A phenylalanine sits on a helix at the binding site of the sulfurtransferase complex subunit TusB, from Bacteria candidate phyla, near the edge of a β-sheet. The binder is an 84-residue miniprotein. Every structure and binding outcome here is a model's prediction, not an assay result.

Target: MAGVLHLLKGDRPSVAMATIARQVQAGDEVTVALLHGAPAPSLPASVRVHRVPDDVSYDQLLELIFHADQVITW

Starting binder: QPFIFRFPSSSGSSEDFIKRFKEYAKFFEELLKKAKDSDEVQLAKQLFKILLERFKKEGELSEKEIRKFIKLMIILEALIEEFQ

Modelled complex:
């Protein structure tokens, strides 16, 4: 199954949140990886959220990047 | 500006693909050497190191593995350049 991975550094949470919400509404499968201790924004319940490296190791992050159809950095 | 990467749905010849990989890998190594130290650069170095270790164990890089390398390098370059 193909999906969208967002890499969030915490710089632009409002714009990222709006984009993610539209993608979820459109039926995309969305995952968020929080980098560098970025705060978790308010996101729809269907969005998978991980903290790197606390919850998801760097090796696992590589797998997320490779399996995603689209990767967006913020 | 957010960076959006999509892998090309069609590539030219496999020789063009390998040439682009080698050229980009050289530029990326230089980028990492010259980049100002930051959390993003440290992340990029860690991910690049992990991927290199995986490919060293396999001996030769398949086209699928080279595509993963290119995807990673493009994403990491975009991440790093926002902070340089």
């Amino acid at each position: 199954m193909a999906g969208v991975l967002h890499l969030l550094k915490g710089d632009r949470p409002s714009v990222a949140m709006a984009t993610i919400a539209r993608q979820v509404q459109a039926g995309d499968e969305v995952t968020v990886a929080l980098l560098h201790g970025a705060p978790a924004p308010s996101l729809p319940a269907s969005v998978r959220v991980h903290r790197v490296p606390d919850d998801v190791s760097y090796d696992q992050l590589l797998e997320l990047i490779f399996h995603a159809d689209q990767v967006i950095t913020w | 500006q957010p960076f959006i990467f999509r892998f090309p749905s069609s590539s030219g010849s496999s020789e063009d693909f390998i040439k682009r990989f080698k050229e980009y890998a050289k530029f990326f190594e230089e980028l990492l050497k010259k980049a100002k130290d930051s959390d993003e650069v440290q992340l990029a170095k860690q991910l690049f190191k992990i991927l290199l270790e995986r490919f060293k164990k396999e001996g030769e890089l398949s086209e699928k593995e080279i595509r993963k390398f290119i995807k990673l390098m493009i994403i990491l370059e975009a991440l790093i350049e926002e902070f340089q």

Each mutant is made from the running best and compared with it.

Problem. What happens on changing arginine 6 to isoleucine and leucine 47 to methionine?

Solution. Predicted affinity falls. Arg6, on the binder's strand, grazed the target's Gln70, while Leu47, in helix 2, rested on its Tyr58 and Leu62. Flexible methionine may fill that patch less well, but the mutant has no reliable pose to check.

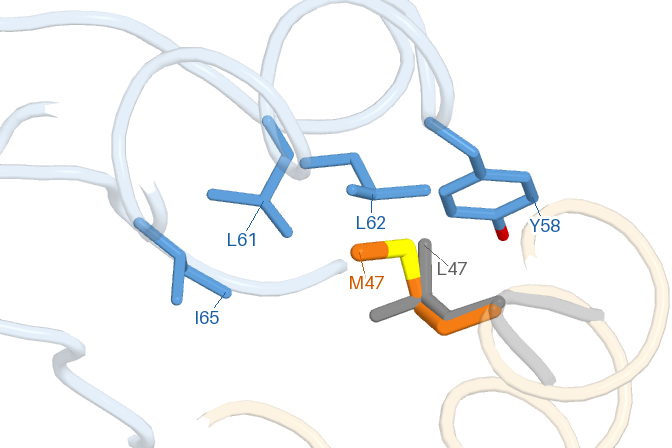
Leucine 47 (gray) to methionine (orange), with the target's Tyr58, Leu61, Leu62 and Ile65 in blue. The close-ups each come from a single predicted structure, whose polar contacts are dashed; the text follows the consensus of the predictions, so the two can differ.

Problem. How does the binder fare with phenylalanine 5 to alanine and leucine 47 to valine?

Solution. Computed binding goes down sharply, and the pose is uncertain. Phe5 made a backbone hydrogen bond with the target's Val71. Alanine favors strands less, and valine may be too short to reach the target's Tyr58 and Leu62.

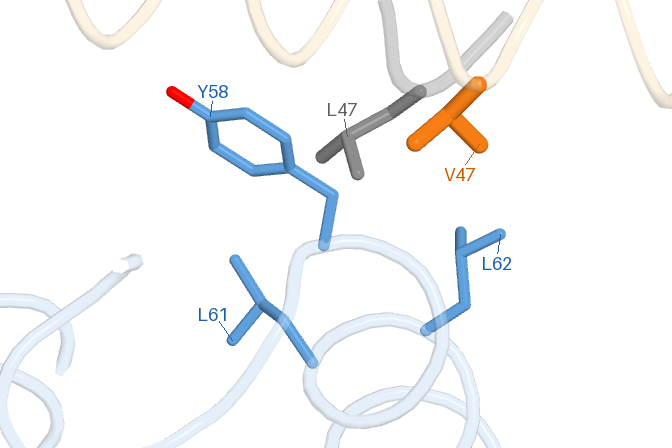
Leucine 47 to valine, laid onto the earlier pose, near the target's Tyr58, Leu61 and Leu62.

Problem. What follows from aspartate 39 to serine and lysine 68 to alanine?

Solution. Predicted binding is greatly reduced, with no dependable pose. Asp39, in helix 2, touched the target's His36, and Lys68, in helix 3, lay against its Phe66. Lysine's long hydrocarbon stem can cover a ring, which alanine may leave exposed.

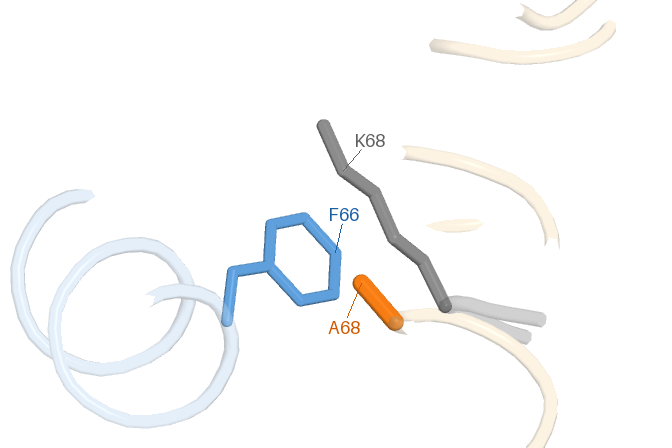
Lysine 68 to alanine, beside the target's Phe66.

Problem. What about phenylalanine 3 to tyrosine with leucine 47 to valine?

Solution. This mutant is expected to be a much weaker binder, and the model cannot place it confidently. Phe3 paired its backbone with the target's Thr73, as tyrosine also could. Suspicion falls on the recurring Val47, though it is never tested alone.

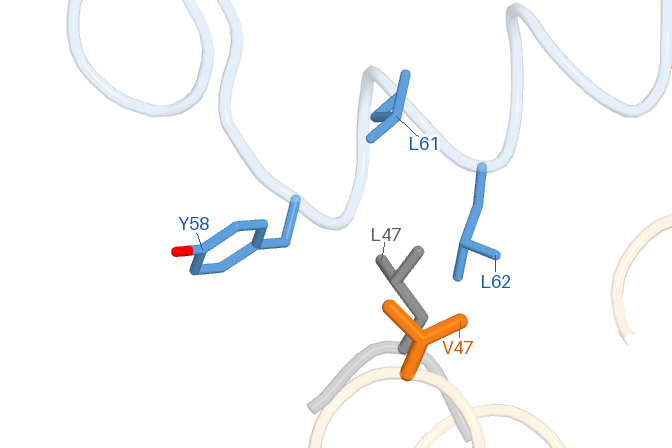
Leucine 47 to valine, superposed on the earlier pose, with the target's Tyr58, Leu61 and Leu62.

Problem. What comes of leucine 43 to tryptophan with leucine 47 to valine?

Solution. Predicted affinity falls, again without a trustworthy pose. Leu43, a helical turn from Leu47, nestled among the target's Leu35, His36 and Tyr58. Tryptophan may be too bulky there, or valine may be responsible.

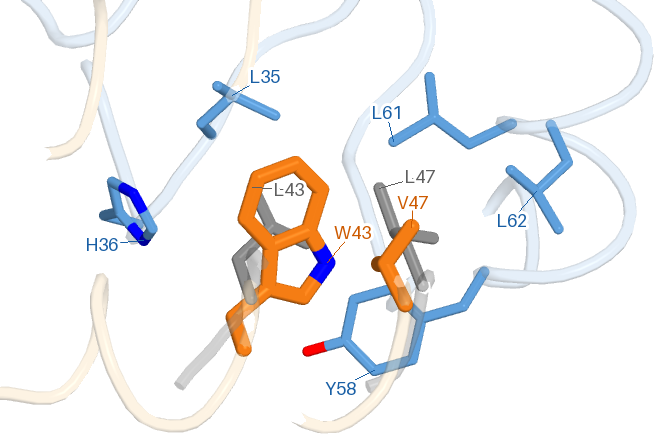
Leucine 43 to tryptophan and leucine 47 to valine, laid onto the earlier pose, near the target's Leu35, His36, Tyr58 and Leu62.

Problem. How do isoleucine 4 to threonine and arginine 54 to lysine affect binding?

Solution. Predicted affinity rises, and this mutant becomes the running best. On the strand, Thr4 lacks Ile4's steady contact with the target's Gln70 and Ile72. In helix 2, Lys54 keeps a salt bridge to the target's Asp59 but drops arginine's links to that residue's backbone, Glu63 and Leu62. These losses do not explain the gain. A shifted fit might, since the binder's Leu79 now touches the target's Leu35 and hydrogen-bonds to Lys9 through the backbone.

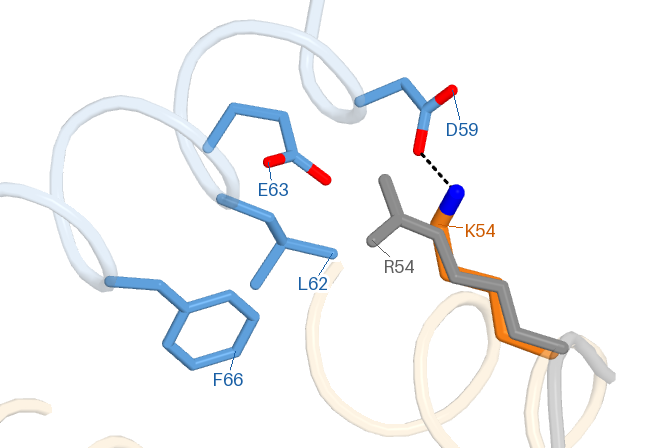
Arginine 54 to lysine, with the target's Asp59, Leu62, Glu63 and Phe66.

Problem. What results from phenylalanine 5 to tyrosine, glutamate 15 to alanine, glutamate 40 to aspartate and glutamate 82 to glutamine?

Solution. Computed binding goes up, and all four mutations are carried forward. Tyr5 restores the backbone bond to the target's Val71, which had lapsed in the running best. Position 15, in helix 1, stays clear of the target. In helix 2, Glu40 merely touched the target's Lys9, whereas shorter Asp40 adds a salt bridge to it and a hydrogen bond to His36. In helix 3, Glu82 grazed Lys9, whereas Gln82 hydrogen-bonds to the target's Thr73, backbone included. Its amide can both donate and accept, which plausibly helps, but no mutation earns sole credit.

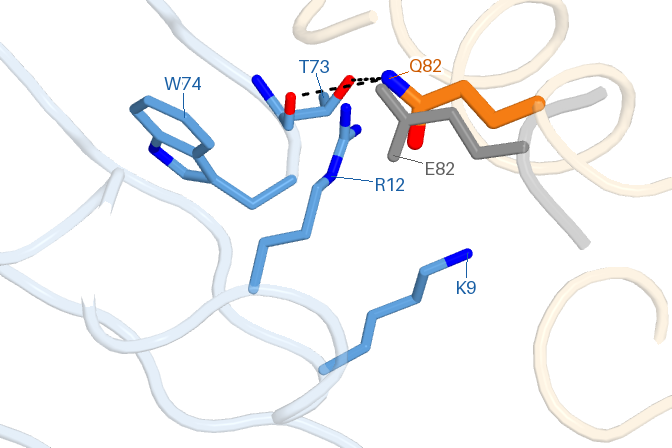
Glutamate 82 to glutamine, near the target's Lys9, Arg12, Thr73 and Trp74.

Problem. What is the effect of isoleucine 75 to valine and alanine 78 to isoleucine?

Solution. The pair is predicted to diminish binding severely. In helix 3, shorter Val75 loses the target's Val71, while Ile78 only brushes its Thr73, as alanine did. The binder's Gln82 loses its packing and backbone bond with Thr73, and Leu79 leaves the target's Lys9. The helix seems unseated, despite a new hydrogen bond from the binder's Gln46 to the target's Tyr58.

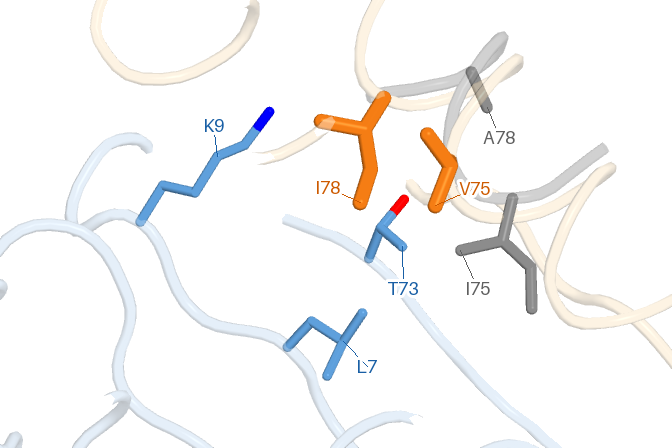
Isoleucine 75 to valine and alanine 78 to isoleucine, with the old binder laid onto the new pose, near the target's Leu7, Lys9 and Thr73.

Problem. How does the binder respond to tyrosine 24 to glycine and aspartate 39 to proline?

Solution. Computed binding goes down steeply. Pro39 still touches the target's His36, and position 24, in helix 1, has no steady target contact either way, so the contacts offer no explanation. Glycine and proline can both disrupt helices, and the binder's own fold may suffer.

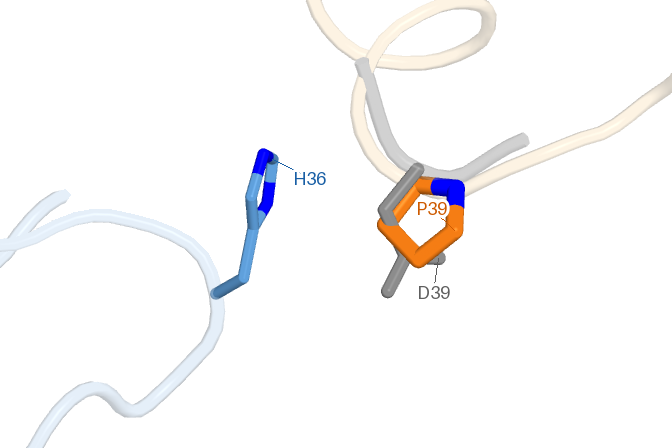
Aspartate 39 to proline, beside the target's His36.

Problem. What do lysine 22 to leucine and glutamine 46 to lysine do?

Solution. Predicted binding is essentially unchanged, and the running best stays. Position 22, in helix 1, remains away from the target. In helix 2, Lys46 leans on the target's Tyr58 as glutamine did, suggesting that either long stem serves. New contacts from the binder's Phe83 to the target's Lys9 and Asp11 bring no evident benefit.

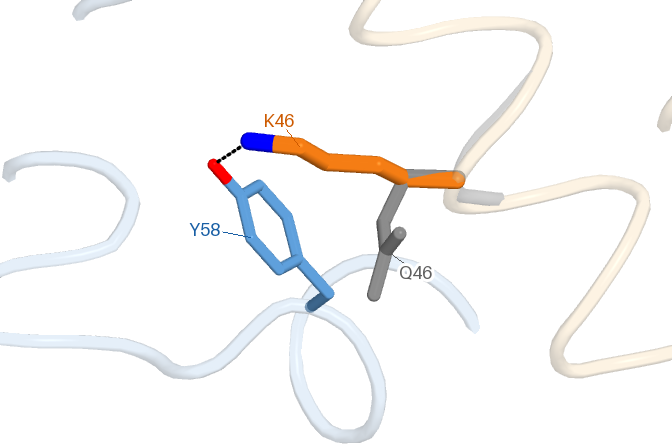
Glutamine 46 to lysine, against the target's Tyr58.

Problem. What happens with glutamine 1 to phenylalanine and leucine 51 to isoleucine?

Solution. Predicted affinity falls a long way. The binder's first residue loses a backbone hydrogen bond to the target's Arg12. In helix 2, position 51 moves from the target's Phe66 to its Leu62, perhaps because isoleucine branches nearer the backbone. Helix 3 gains contacts with the target's Ile65 and Phe66, but its Leu79 loses Lys9 and Leu35.

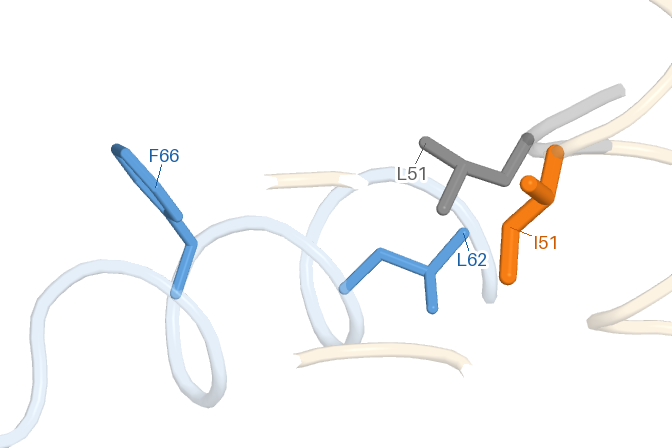
Leucine 51 to isoleucine, with the target's Leu62 and Phe66.

Problem. What follows from leucine 72 to alanine and phenylalanine 83 to serine?

Solution. Predicted binding is improved, giving a new running best. In helix 3, Leu72 touched the target's Leu62, whereas Ala72 meets its Phe66. Ser83 gives up faint contacts with the target's Asp11 and Arg12. The binder's Lys71 gains a hydrogen bond to Phe66's backbone, Ile75 reaches the target's Ile65, and Leu79 trades Leu35 for Leu7. Smaller side chains may let the helix settle closer.

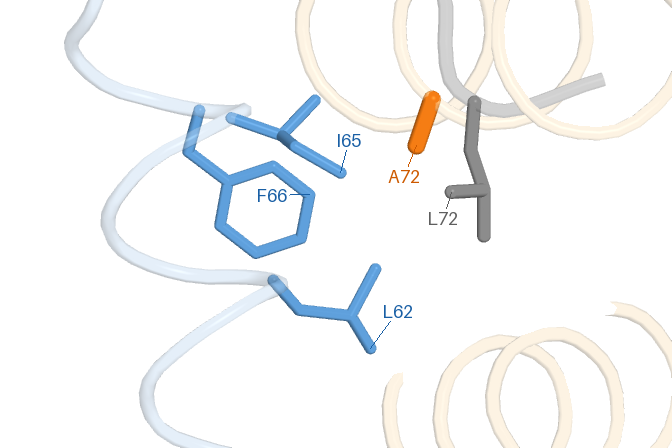
Leucine 72 to alanine, near the target's Leu62, Ile65 and Phe66.

Problem. What about arginine 6 to histidine and leucine 79 to phenylalanine?

Solution. The mutant is expected to be a weaker binder. His6 keeps arginine's contact with the target's Gln70. Phe79 retains the target's Thr73 but swaps Leu7 for Lys9 and Leu35. The ring may prop helix 3 away, since the binder's Lys71 and Ile75 stop packing on the target's Ile65, and Gln82 loses a hydrogen bond to Lys9.

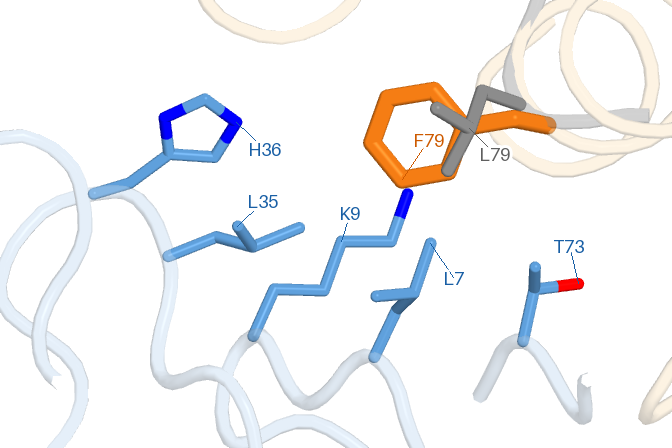
Leucine 79 to phenylalanine, among the target's Leu7, Lys9, Leu35, His36 and Thr73.

Problem. What comes of aspartate 40 to threonine and leucine 47 to phenylalanine?

Solution. Predicted binding is heavily reduced, and no reliable pose emerges. Neutral threonine cannot reproduce Asp40's salt bridge to the target's Lys9, and phenylalanine may fit poorly against its Tyr58 and Leu62.

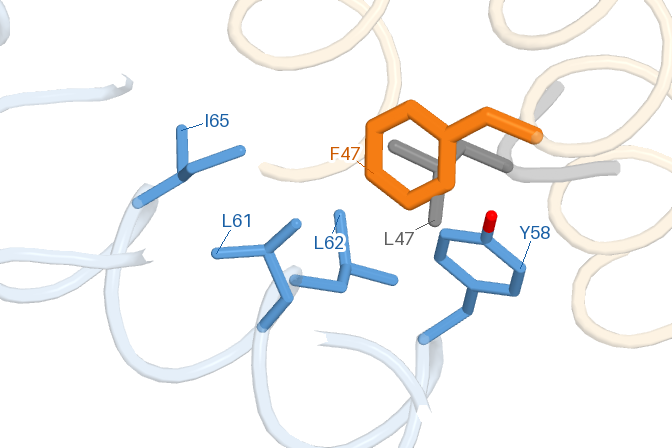
Leucine 47 to phenylalanine, with the target's Tyr58, Leu61, Leu62 and Ile65.

Problem. How do glutamine 1 to glutamate and isoleucine 75 to glutamine fare?

Solution. Computed binding goes down. Glu1 loses a glancing contact with the target's Arg12. Gln75 keeps the target's Val71 but loses Ile65, and its polar tip probably suits this greasy spot poorly. The binder's Tyr5 and Phe7 also lose their backbone bonds to the target's Val71 and Asp69.

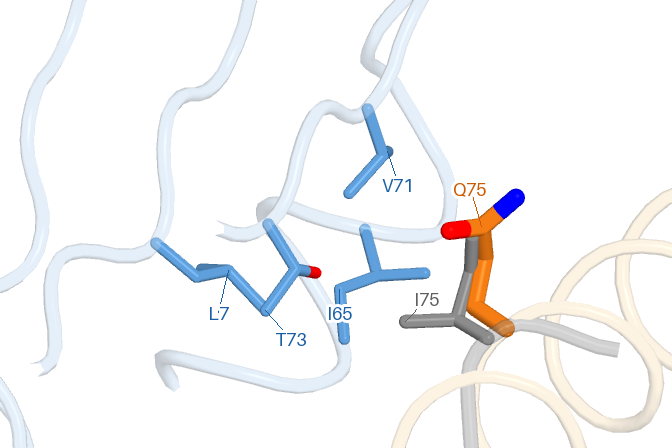
Isoleucine 75 to glutamine, near the target's Leu7, Ile65, Val71 and Thr73.

Problem. What results from proline 2 to tryptophan, arginine 6 to lysine, leucine 43 to lysine and lysine 54 to histidine?

Solution. Predicted affinity falls drastically, leaving the pose unresolved. Pro2 lay on the target's Trp74 and Arg6 on its Gln70. Lys43 would put charge into a largely hydrophobic pocket, and mostly neutral histidine is unlikely to replace Lys54's salt bridges to the target's Asp59 and Glu63. Any of these mutations could contribute.

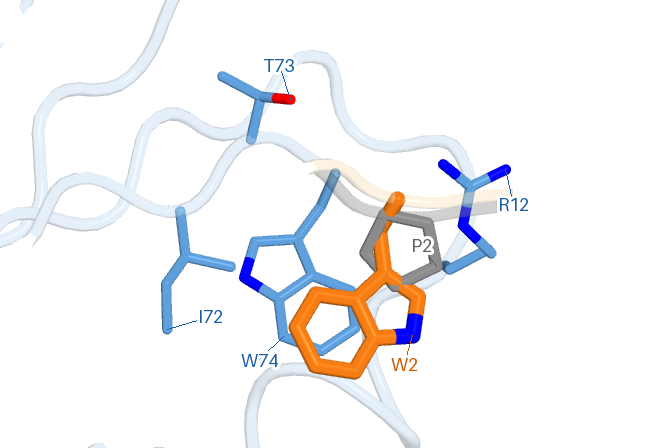
Proline 2 to tryptophan, with the target's Arg12, Ile72, Thr73 and Trp74.

Problem. What happens with lysine 54 to leucine, phenylalanine 69 to alanine, isoleucine 75 to tyrosine and glutamine 82 to glutamate?

Solution. The set is predicted to diminish binding greatly, and the pose is uncertain. Leu54 cannot form salt bridges, and Ala69 removes a helix 3 ring that touched the target's Phe66. Tyr75 may crowd the target's Ile65 and Val71, while Glu82 lacks the amide that could donate a hydrogen bond to its Thr73.

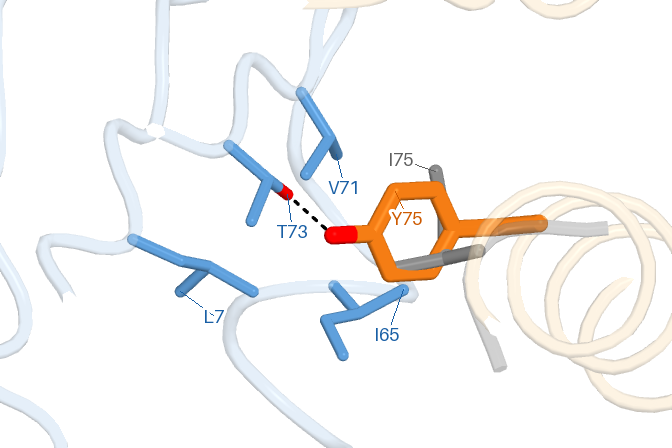
Isoleucine 75 to tyrosine, near the target's Leu7, Ile65, Val71 and Thr73.

Problem. What is the effect of leucine 43 to phenylalanine and leucine 47 to phenylalanine?

Solution. This mutant is expected to be a far weaker binder. Both rings keep the leucines' partners and add the target's Leu61, and Phe47 also reaches its Ile65. Yet the binder's Ile50 loses the target's Leu62, and Leu79 loses Leu7. The added bulk may wedge the surfaces apart elsewhere.

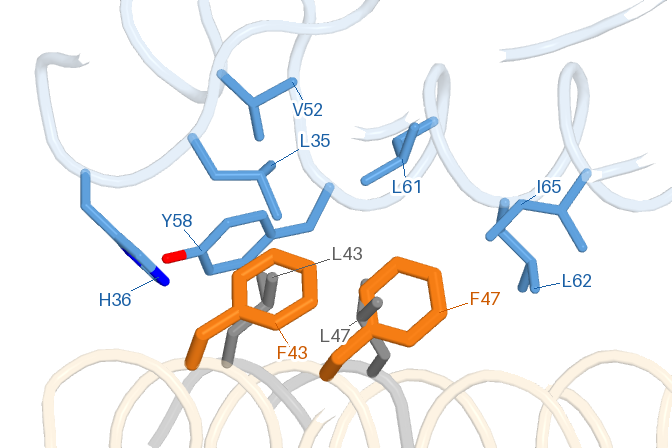
Leucine 43 to phenylalanine and leucine 47 to phenylalanine, among the target's Leu35, His36, Tyr58, Leu61, Leu62 and Ile65.

The overall best is the mutant that introduced Ala72 and Ser83, also carrying Thr4, Tyr5, Ala15, Asp40, Lys54 and Gln82. It is expected to be a much stronger binder than the start, with a confidently modelled interface.

Final binder: QPFTYRFPSSSGSSADFIKRFKEYAKFFEELLKKAKDSDDVQLAKQLFKILLEKFKKEGELSEKEIRKFIKAMIILEALIEQSQ

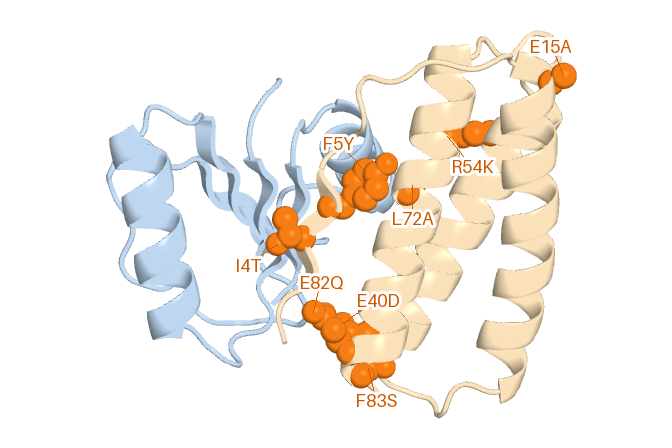
The final complex, with the target pale blue, the binder pale orange and side chains that differ from the start as orange spheres.

The predictions favor a binder strand whose residues 3, 5 and 7 pair through the backbone with the target's Thr73, Val71 and Asp69. They favor medium aliphatic side chains across the hydrophobic face: Leu43 and Leu47 on the target's Tyr58, Ile75 on its Ile65 and Val71, and Leu79 on its Leu7. The target's Phe66 is surrounded by the binder's Leu51, Lys54, Lys68, Phe69 and small Ala72.

At the rim, they favor aspartate at binder position 40 for the target's Lys9 and His36, lysine at 54 for its Asp59 and Glu63, and glutamine at 82 for its Thr73. They disfavor mutants with aromatic bulk at 43, 47, 75 or 79, valine at 47 or 75, polar groups in the hydrophobic face, lost salt bridges, or helix-breaking residues. Because the mutations came in groups, each single-position preference remains an inference.